The target is the ryanodine receptor Ryr from Marinilabiliales, or possibly one domain of it.

Target sequence: MNEKLDTKLIELIAEKIHEKWMQKRIEEGWTFGPERNDTKKQNPCLIPYRDLPDSEKEYDRASARETLDALHELGFQVIKRSDKHSKL

Starting binder, a nanobody numbered sequentially along its chain: QVQLVESGGGLVQAGDSLRLSCAASGRTFSVFNMGWFRQALGKEREFVAVIDRNGDSTYYTDSVKGRFTISRDNAKNTVYLQMNSLKPEDTAVYYCARFRSGFSGSGYSESDANYWGQGTQVTVSS

Backbone model:
Amino acid sequence: MNEKLDTKLIELIAEKIHEKWMQKRIEEGWTFGPERNDTKKQNPCLIPYRDLPDSEKEYDRASARETLDALHELGFQVIKRSDKHSKL
Amino acid sequence: QVQLVESGGGLVQAGDSLRLSCAASGRTFSVFNMGWFRQALGKEREFVAVIDRNGDSTYYTDSVKGRFTISRDNAKNTVYLQMNSLKPEDTAVYYCARFRSGFSGSGYSESDANYWGQGTQVTVSS
Repeated sequence: MNEKLDTKLIELIAEKIHEKWMQKRIEEGWTFGPERNDTKKQNPCLIPYRDLPDSEKEYDRASARETLDALHELGFQVIKRSDKHSKL
Repeated sequence: QVQLVESGGGLVQAGDSLRLSCAASGRTFSVFNMGWFRQALGKEREFVAVIDRNGDSTYYTDSVKGRFTISRDNAKNTVYLQMNSLKPEDTAVYYCARFRSGFSGSGYSESDANYWGQGTQVTVSS
């Protein structure tokens, strides 16, 4: 498996994982706050993935890697679809 | 799929010790904070202890401070709960949990955990 492709795929999936987590938190009434406060429903990670500290991104990357590892163990591989129309 | 499997529960007398183990599958164990919760019959599941990914920081609920010690061995993908000076009120099913993210400045609730074990029963007789 191409290591550079796996790294890019992990980042893309990690970003999606974070976005879904944020979406759910916002629906539950959470907002950004500089410190976590569960009573006020404030969390410092309610920011875009690109702005997260690397230590927080590592949680999302690990989850993405676990998913890809599980697919491989089940006998699947991930192949990026060709985008024929984007070259025009 | 990530699996967490607890072991080490049993029936003991008040004042005894037990050591619980939680084995985790996969190669990402060392990235995540890990903890223990417990649920006594007819009660809500409650936080017991948490240890950060590196083993550098721990938190305990007040009722177990000084008696319980959480530790981890990242080479073995295992979390431990050493339970000393056990009391009848420690009787519960104990659950291993994996937390999704870091925990700056706040407590550790069930909603912060995204994987759970099946639980191991600890019964402490008076």

All structures and binding effects here are model predictions, and none should be taken as an experimental finding.

## Step 1: T28G/R53I/F103S

Suppose we introduce T28G/R53I/F103S, one swap in each of the binder's three CDR loops: what happens to binding? It is predicted to decrease, so the starting design remains the current lead.

The binder's Thr28 packed against the target's Ala62 and Glu66 and hydrogen-bonded to Glu66. Its Arg53 hydrogen-bonded to the target's Tyr59 and Ser55 backbone, while Phe103 had no steady partner. Glycine and isoleucine cannot make those side-chain bonds, but the variant has no reliable pose and no single swap can be blamed.

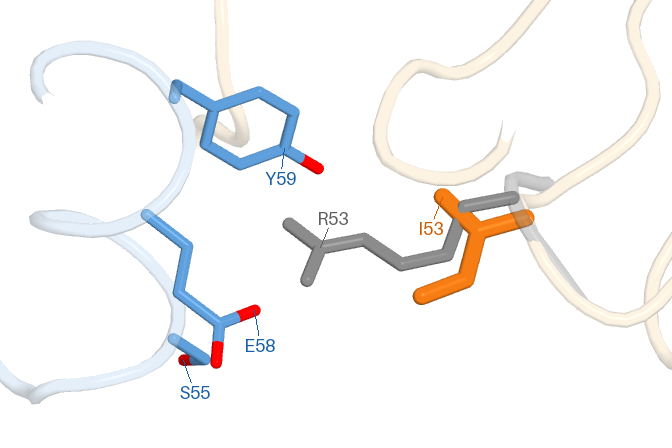
R53I near the target's Ser55, Glu58 and Tyr59, laid onto the earlier pose, with the old side chain gray, the new one orange and target residues blue. Dashes in these pictures mark polar contacts in a single prediction; the text goes by what most predictions agree on, which may be fewer bonds.

## Step 2: T28F/F103A/D112E

Does T28F/F103A/D112E make the nanobody bind better? Yes, predicted binding goes up, and this becomes the current lead.

In CDR1, Phe28 gives up threonine's hydrogen bond but lies across the target's helical Ala62, Arg65 and Glu66. In CDR3, Ala103 gains a backbone hydrogen bond to the target's Glu56. Glu112 keeps aspartate's salt bridge to the target's Arg25, loses the one to Arg36, and no longer sits close to the like-charged Asp38. The gain belongs to the three swaps together.

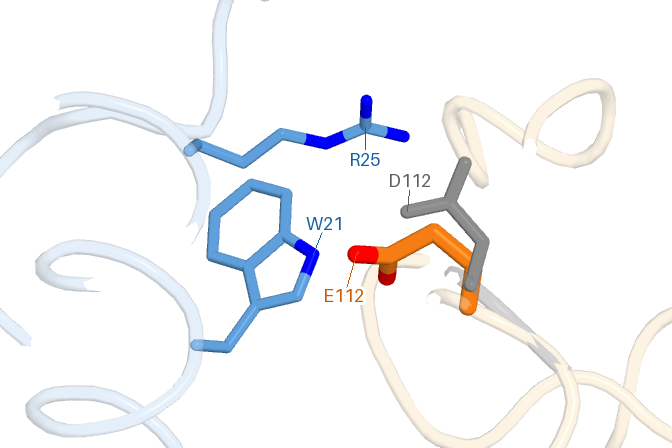
D112E beside the target's Trp21 and Arg25, with the old binder laid onto the new pose.

## Step 3: R98K

Does R98K undermine what the current lead does well? Yes, predicted binding falls sharply, and the swap is dropped.

Arg98, at the base of the binder's CDR3, forms a salt bridge with the target's Glu66. Lysine keeps the charge, yet the model cannot place the variant with confidence. Arginine's longer reach and broad, hydrogen-bonding tip may be what this bridge needs.

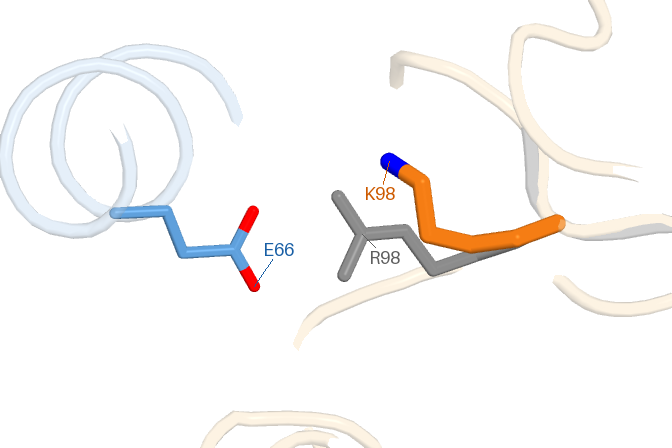
R98K near the target's Glu66, laid onto the earlier pose.

## Step 4: E112Y

Had the binder carried E112Y, would it have held on more firmly? No, less firmly, the model predicts, so Glu112 stays.

Tyrosine replaces the acid that paired with the target's Arg25 with a bulky, neutral ring, and no dependable pose emerges. The position probably needs a negative charge to meet that arginine.

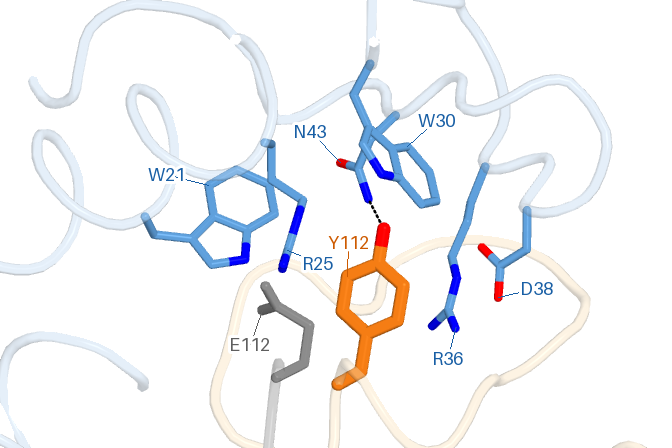
E112Y among the target's Trp21, Arg25, Trp30, Arg36, Asp38 and Asn43.

## Step 5: S101N

What happens to binding if S101N goes into CDR3? It is predicted to increase, giving a new lead.

The binder's Ser101 only grazed the target's Trp21 and Tyr59, whereas the larger Asn101 rests against Trp21. In this arrangement of the loop, the extra atoms seem to fill a little space beside the ring.

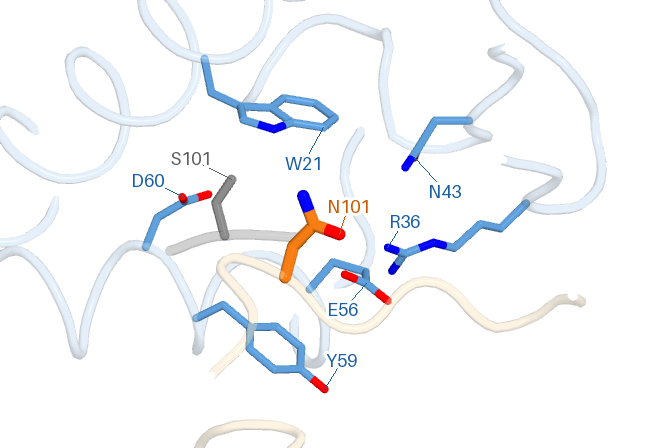
S101N with the target's Trp21, Arg36, Asn43, Glu56, Tyr59 and Asp60.

## Step 6: G102F

Does G102F improve binding? No, the variant is predicted to bind worse, and the lead is unchanged.

The binder's Gly102 skimmed the target's Glu56 and Tyr59. Phenylalanine packs against Glu56, and the binder's Glu112 gains a bridge to the target's Arg36. However, the binder's Ala103 leaves the target's Pro44, and Ser104 and Ser106 lose their backbone hydrogen bonds with Arg36. A side chain here appears to unsettle the rest of CDR3.

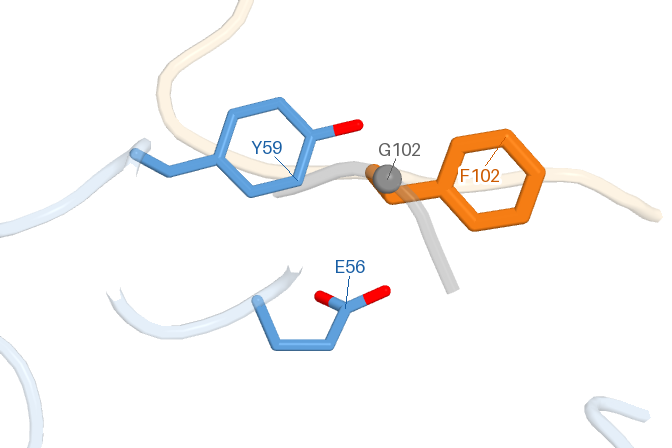
G102F next to the target's Glu56 and Tyr59.

## Step 7: G105R

Does G105R undercut the current lead? No, it builds on it in the predictions and takes over as lead.

The binder's Gly105 hardly met the target, just brushing Arg36. With arginine there, the pose shifts. Arg105 packs against the target's Trp21, Cys45 and Glu56, forms salt bridges with Glu56 and Asp60, and hydrogen-bonds to His18 and the Glu56 backbone. Its own backbone bonds to the target's Asn43, as does that of Ser104.

The binder's Ser104 and Ser106 lose their backbone bonds to the target's Arg36, but the trade seems worthwhile. Arginine suits a pocket with greasy walls for its stem and acids for its tip.

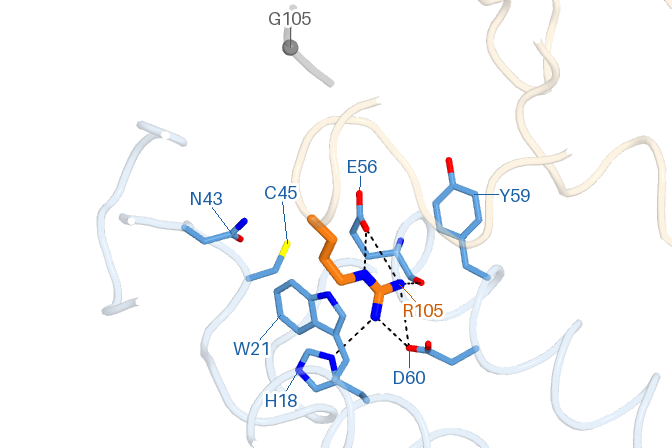
G105R among the target's His18, Trp21, Asn43, Cys45, Glu56, Tyr59 and Asp60, with the old binder laid onto the new pose.

## Step 8: G102K

Would the binder grip more firmly with G102K? No, its predicted grip is far weaker, and Gly102 is kept.

Glycine made only glancing contact with the target's Tyr59. In a shifted pose, Lys102 packs against the target's His18, Trp21 and Cys45 and bridges to Asp60, all partners of the binder's Arg105. Arg105 loses its bond to His18, and the binder's Ala103 and Ser104 lose backbone bonds to the target's Arg36 and Asn43. The two basic residues probably compete for one pocket.

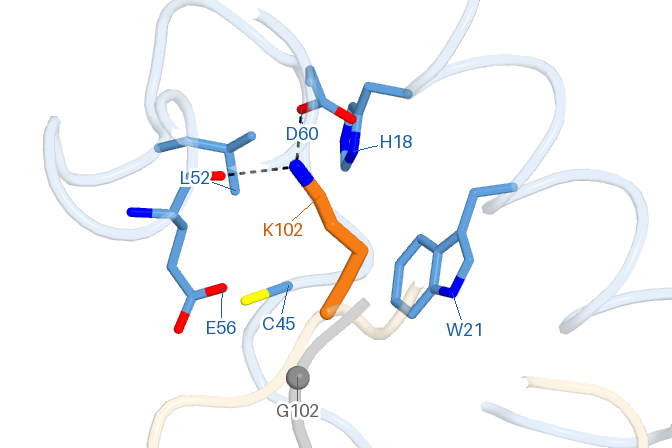
G102K with the target's His18, Trp21, Cys45, Leu52, Glu56 and Asp60, the old binder laid onto the new pose.

## Step 9: R98S

Say we introduce R98S: how does binding respond? It is predicted to drop steeply, so the lead stands.

Serine has neither the charge nor the length for the salt bridge to the target's Glu66, and the binder's placement becomes uncertain. Together with the lysine result, this suggests that position 98 needs arginine itself.

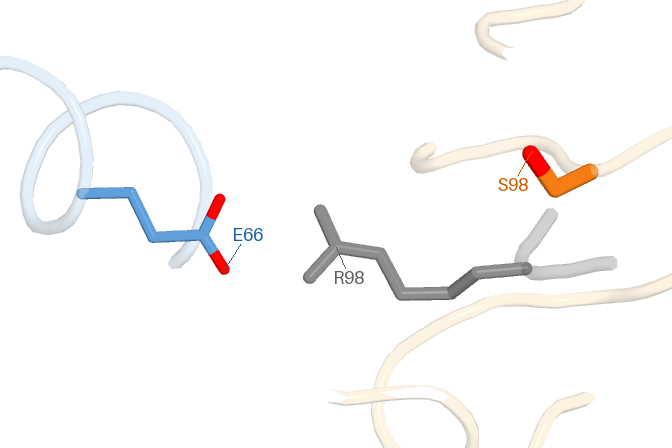
R98S near the target's Glu66.

## Step 10: R105I

Does R105I help the nanobody bind? No, predicted binding is much worse, and Arg105 stays.

Isoleucine makes no lasting contact with the target, so arginine's packing, hydrogen bonds and bridges to the target's Glu56 and Asp60 all vanish. The pose moves, and the binder's Ala103 and Ser104 lose backbone bonds too. A short, branched hydrophobe apparently cannot serve this acidic pocket.

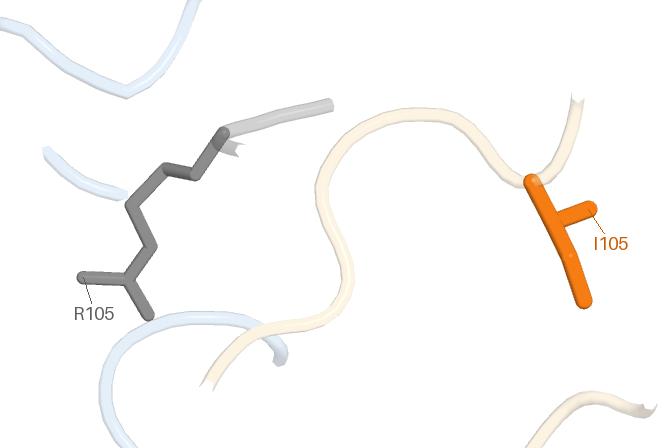
R105I, with the old binder laid onto the new pose and no target residue near enough to draw.

## Step 11: F28H

Does F28H erode the current lead's hold? Yes, the model expects a weaker one, so Phe28 remains.

The binder's His28 still packs against the target's Arg65 and Glu66 and adds a hydrogen bond to Asp69, but it loses Ala62. Covering this helix face with a nonpolar ring seems to be worth more than an extra polar bond.

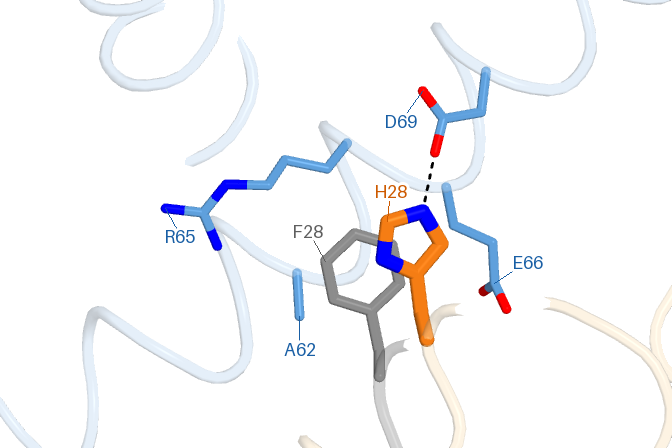
F28H against the target's Ala62, Arg65, Glu66 and Asp69.

## Step 12: G107S

Had the lead carried G107S, would it have held on more tightly? No, about as tightly as before in the model, and the swap is not kept.

Like glycine, the binder's Ser107 only brushes the target's Arg36. Small changes elsewhere may cancel out: the binder's Ser104 gains a hydrogen bond to the target's Glu56, while Phe28, Phe32 and Arg105 lose contacts with the target's Ala62, Tyr59 and Asn43, respectively.

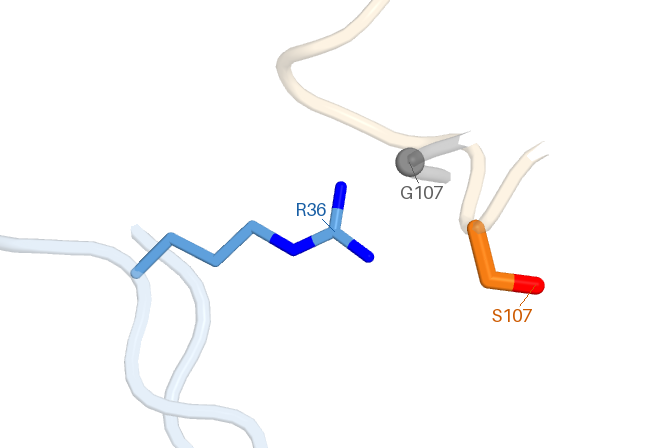
G107S beside the target's Arg36.

## Step 13: G102E

What does introducing G102E do to binding? It is predicted to decrease greatly, leaving the lead in place.

Where glycine grazed the target's Tyr59, Glu102 puts a negative charge near the target's Glu56. The pose shifts, and the binder's Ala103, Ser104 and Arg105 lose the same hydrogen bonds as with Lys102. Repulsion may contribute, but aromatic, basic and acidic residues have all fared poorly here, suggesting that the loop needs glycine's small size or flexibility.

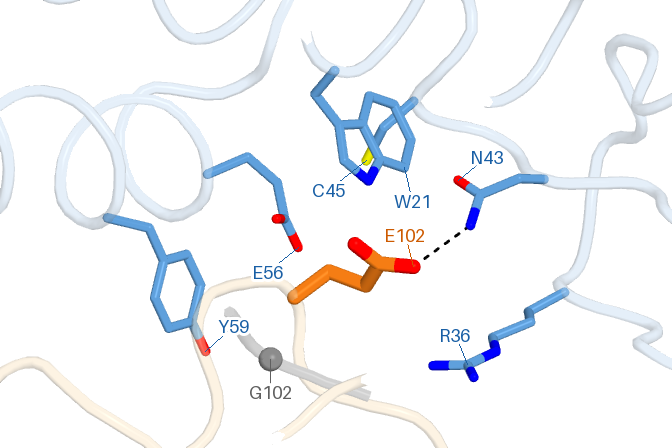
G102E with the target's Trp21, Arg36, Asn43, Cys45, Glu56 and Tyr59.

## Step 14: R53Q

Does R53Q in CDR2 strengthen binding? No, it is predicted to weaken it, and Arg53 is retained.

The binder's Gln53 still packs against and hydrogen-bonds to the target's Tyr59, but misses arginine's bond to the Ser55 backbone. The shorter reach may explain the loss, as may removing a positive charge near an acidic stretch of the target.

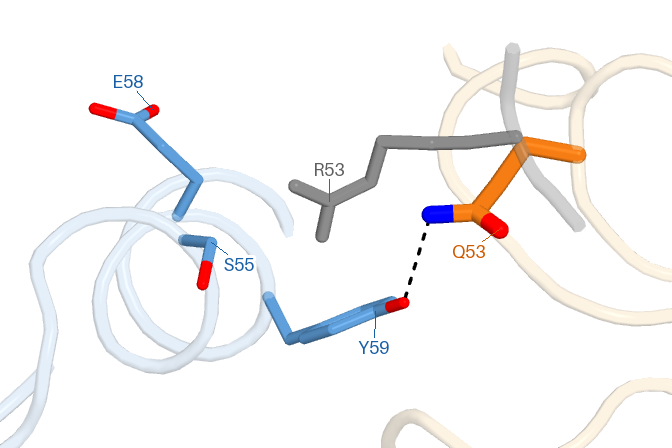
R53Q near the target's Ser55, Glu58 and Tyr59.

## Step 15: V31I/S104A/Y115R

Does V31I/S104A/Y115R set the current lead back? No, it keeps pace in the predictions, though none of the swaps is carried forward.

The binder's Ile31 adds the target's Tyr59 to valine's contact with Ala62. Ala104 keeps the bond to the target's Asn43, which uses only its backbone. Arg115 turns tyrosine's faint touch on the target's Glu66 into a salt bridge, although the binder's Arg98 already pairs with that acid. The added contacts bring no clear net gain.

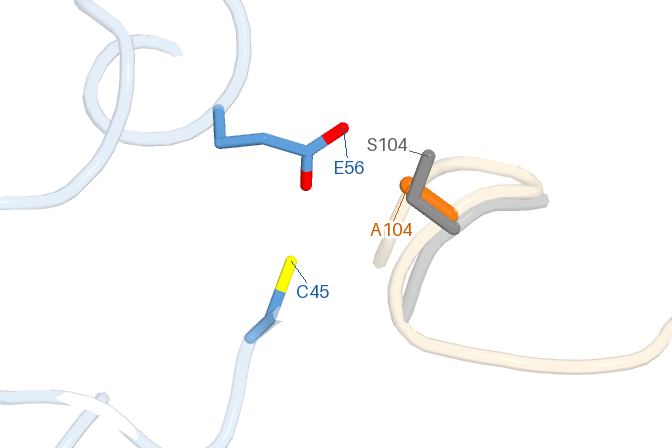
S104A near the target's Cys45 and Glu56.

## Step 16: N101S

Would the binder hold on more firmly with N101S, restoring its original serine? Yes, more firmly, according to the model, and this becomes the current lead.

By now the binder's Asn101 only skims the target's Trp21, Tyr59 and Asp60, whereas Ser101 packs against Tyr59. The backbones of the binder's Ser104 and Arg105 bond to the target's Arg36 in place of Ala103, and Glu112 gains a hydrogen bond to the target's Trp21. Asparagine helped before Arg105 shifted the pose, so the better residue here probably depends on how the loop sits.

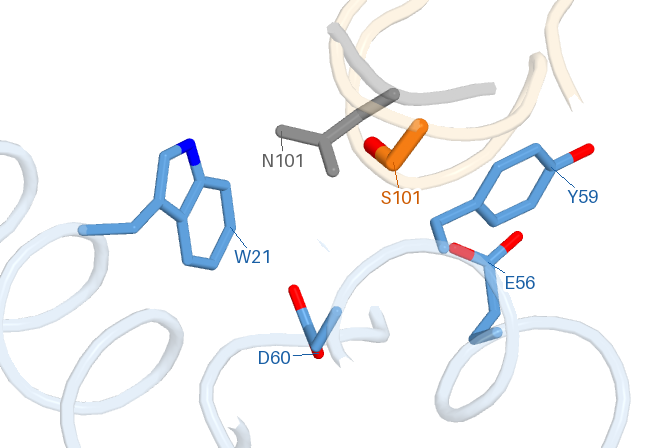
N101S with the target's Trp21, Glu56, Tyr59 and Asp60.

## Step 17: F99I/R100F/G102K

If we introduce F99I/R100F/G102K into CDR3, what happens to binding? It is predicted to decrease, and the lead does not change.

The binder's position 99 has no steady partner either way. Phe100 extends arginine's packing on the target's Trp21 to Ile17 and Tyr59. Lys102 again enters the pocket, bonding to the target's His18 and Asp60, while the binder's Arg105 loses His18 and Ser101 loses Tyr59. Competition for the pocket is plausible, but these swaps cannot be judged separately.

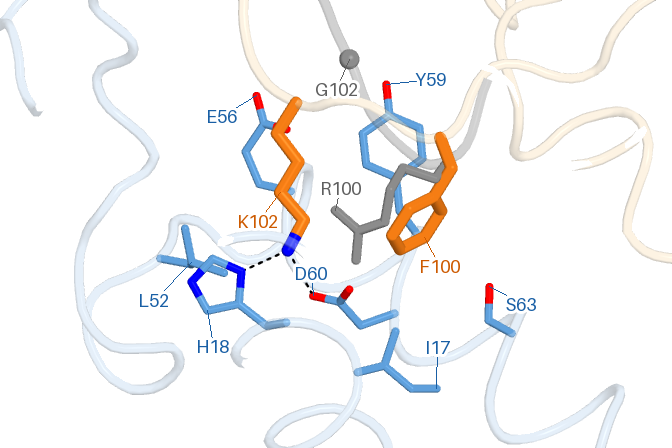
G102K and R100F among the target's Ile17, His18, Leu52, Glu56, Tyr59, Asp60 and Ser63, with the old binder laid onto the new pose.

## What the predictions favor

The best design overall comes from step 16 and differs from the start by T28F/F103A/G105R/D112E. It is predicted to bind far better than the starting nanobody, with a confidently modelled interface.

Final sequence: QVQLVESGGGLVQAGDSLRLSCAASGRFFSVFNMGWFRQALGKEREFVAVIDRNGDSTYYTDSVKGRFTISRDNAKNTVYLQMNSLKPEDTAVYYCARFRSGASRSGYSESEANYWGQGTQVTVSS

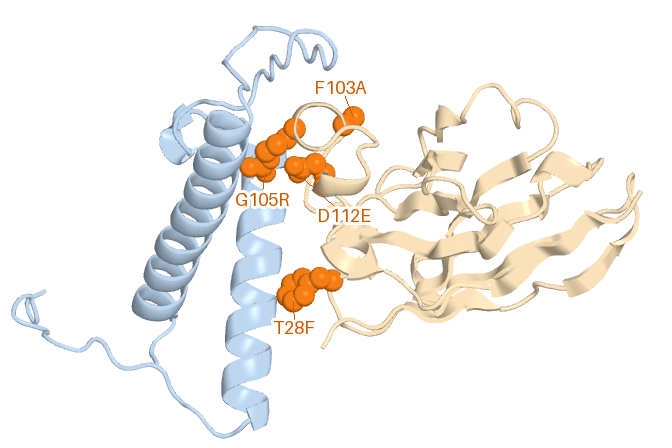
The final complex, with the target pale blue, the binder pale orange and side chains that differ from the start as orange spheres.

The predictions favor two arginine anchors on the binder: Arg105 in the target's pocket of His18, Trp21, Cys45, Glu56 and Asp60, and Arg98 paired with the target's Glu66. They also favor an acid at binder position 112 facing the target's Arg25, and arginine over glutamine at 53, although that residue's contacts come and go.

In CDR1, the model prefers a nonpolar ring at 28 over the target's Ala62, Arg65 and Glu66. Beside it, the binder's Val31 and Phe32 cover the target's Tyr59 and Ala62, and Arg27 bridges to the target's Asp69. Around Arg105, it favors small residues, with serine at 101, glycine at 102 and the backbone of 104 to 106 free to bond with the target's Arg36 loop.

The changes to avoid, by these predictions, are replacing either anchor arginine (even with lysine at 98), putting a neutral ring in place of the acid at 112, and adding a bulky or charged side chain at 102, where new contacts come at the cost of those the loop already makes.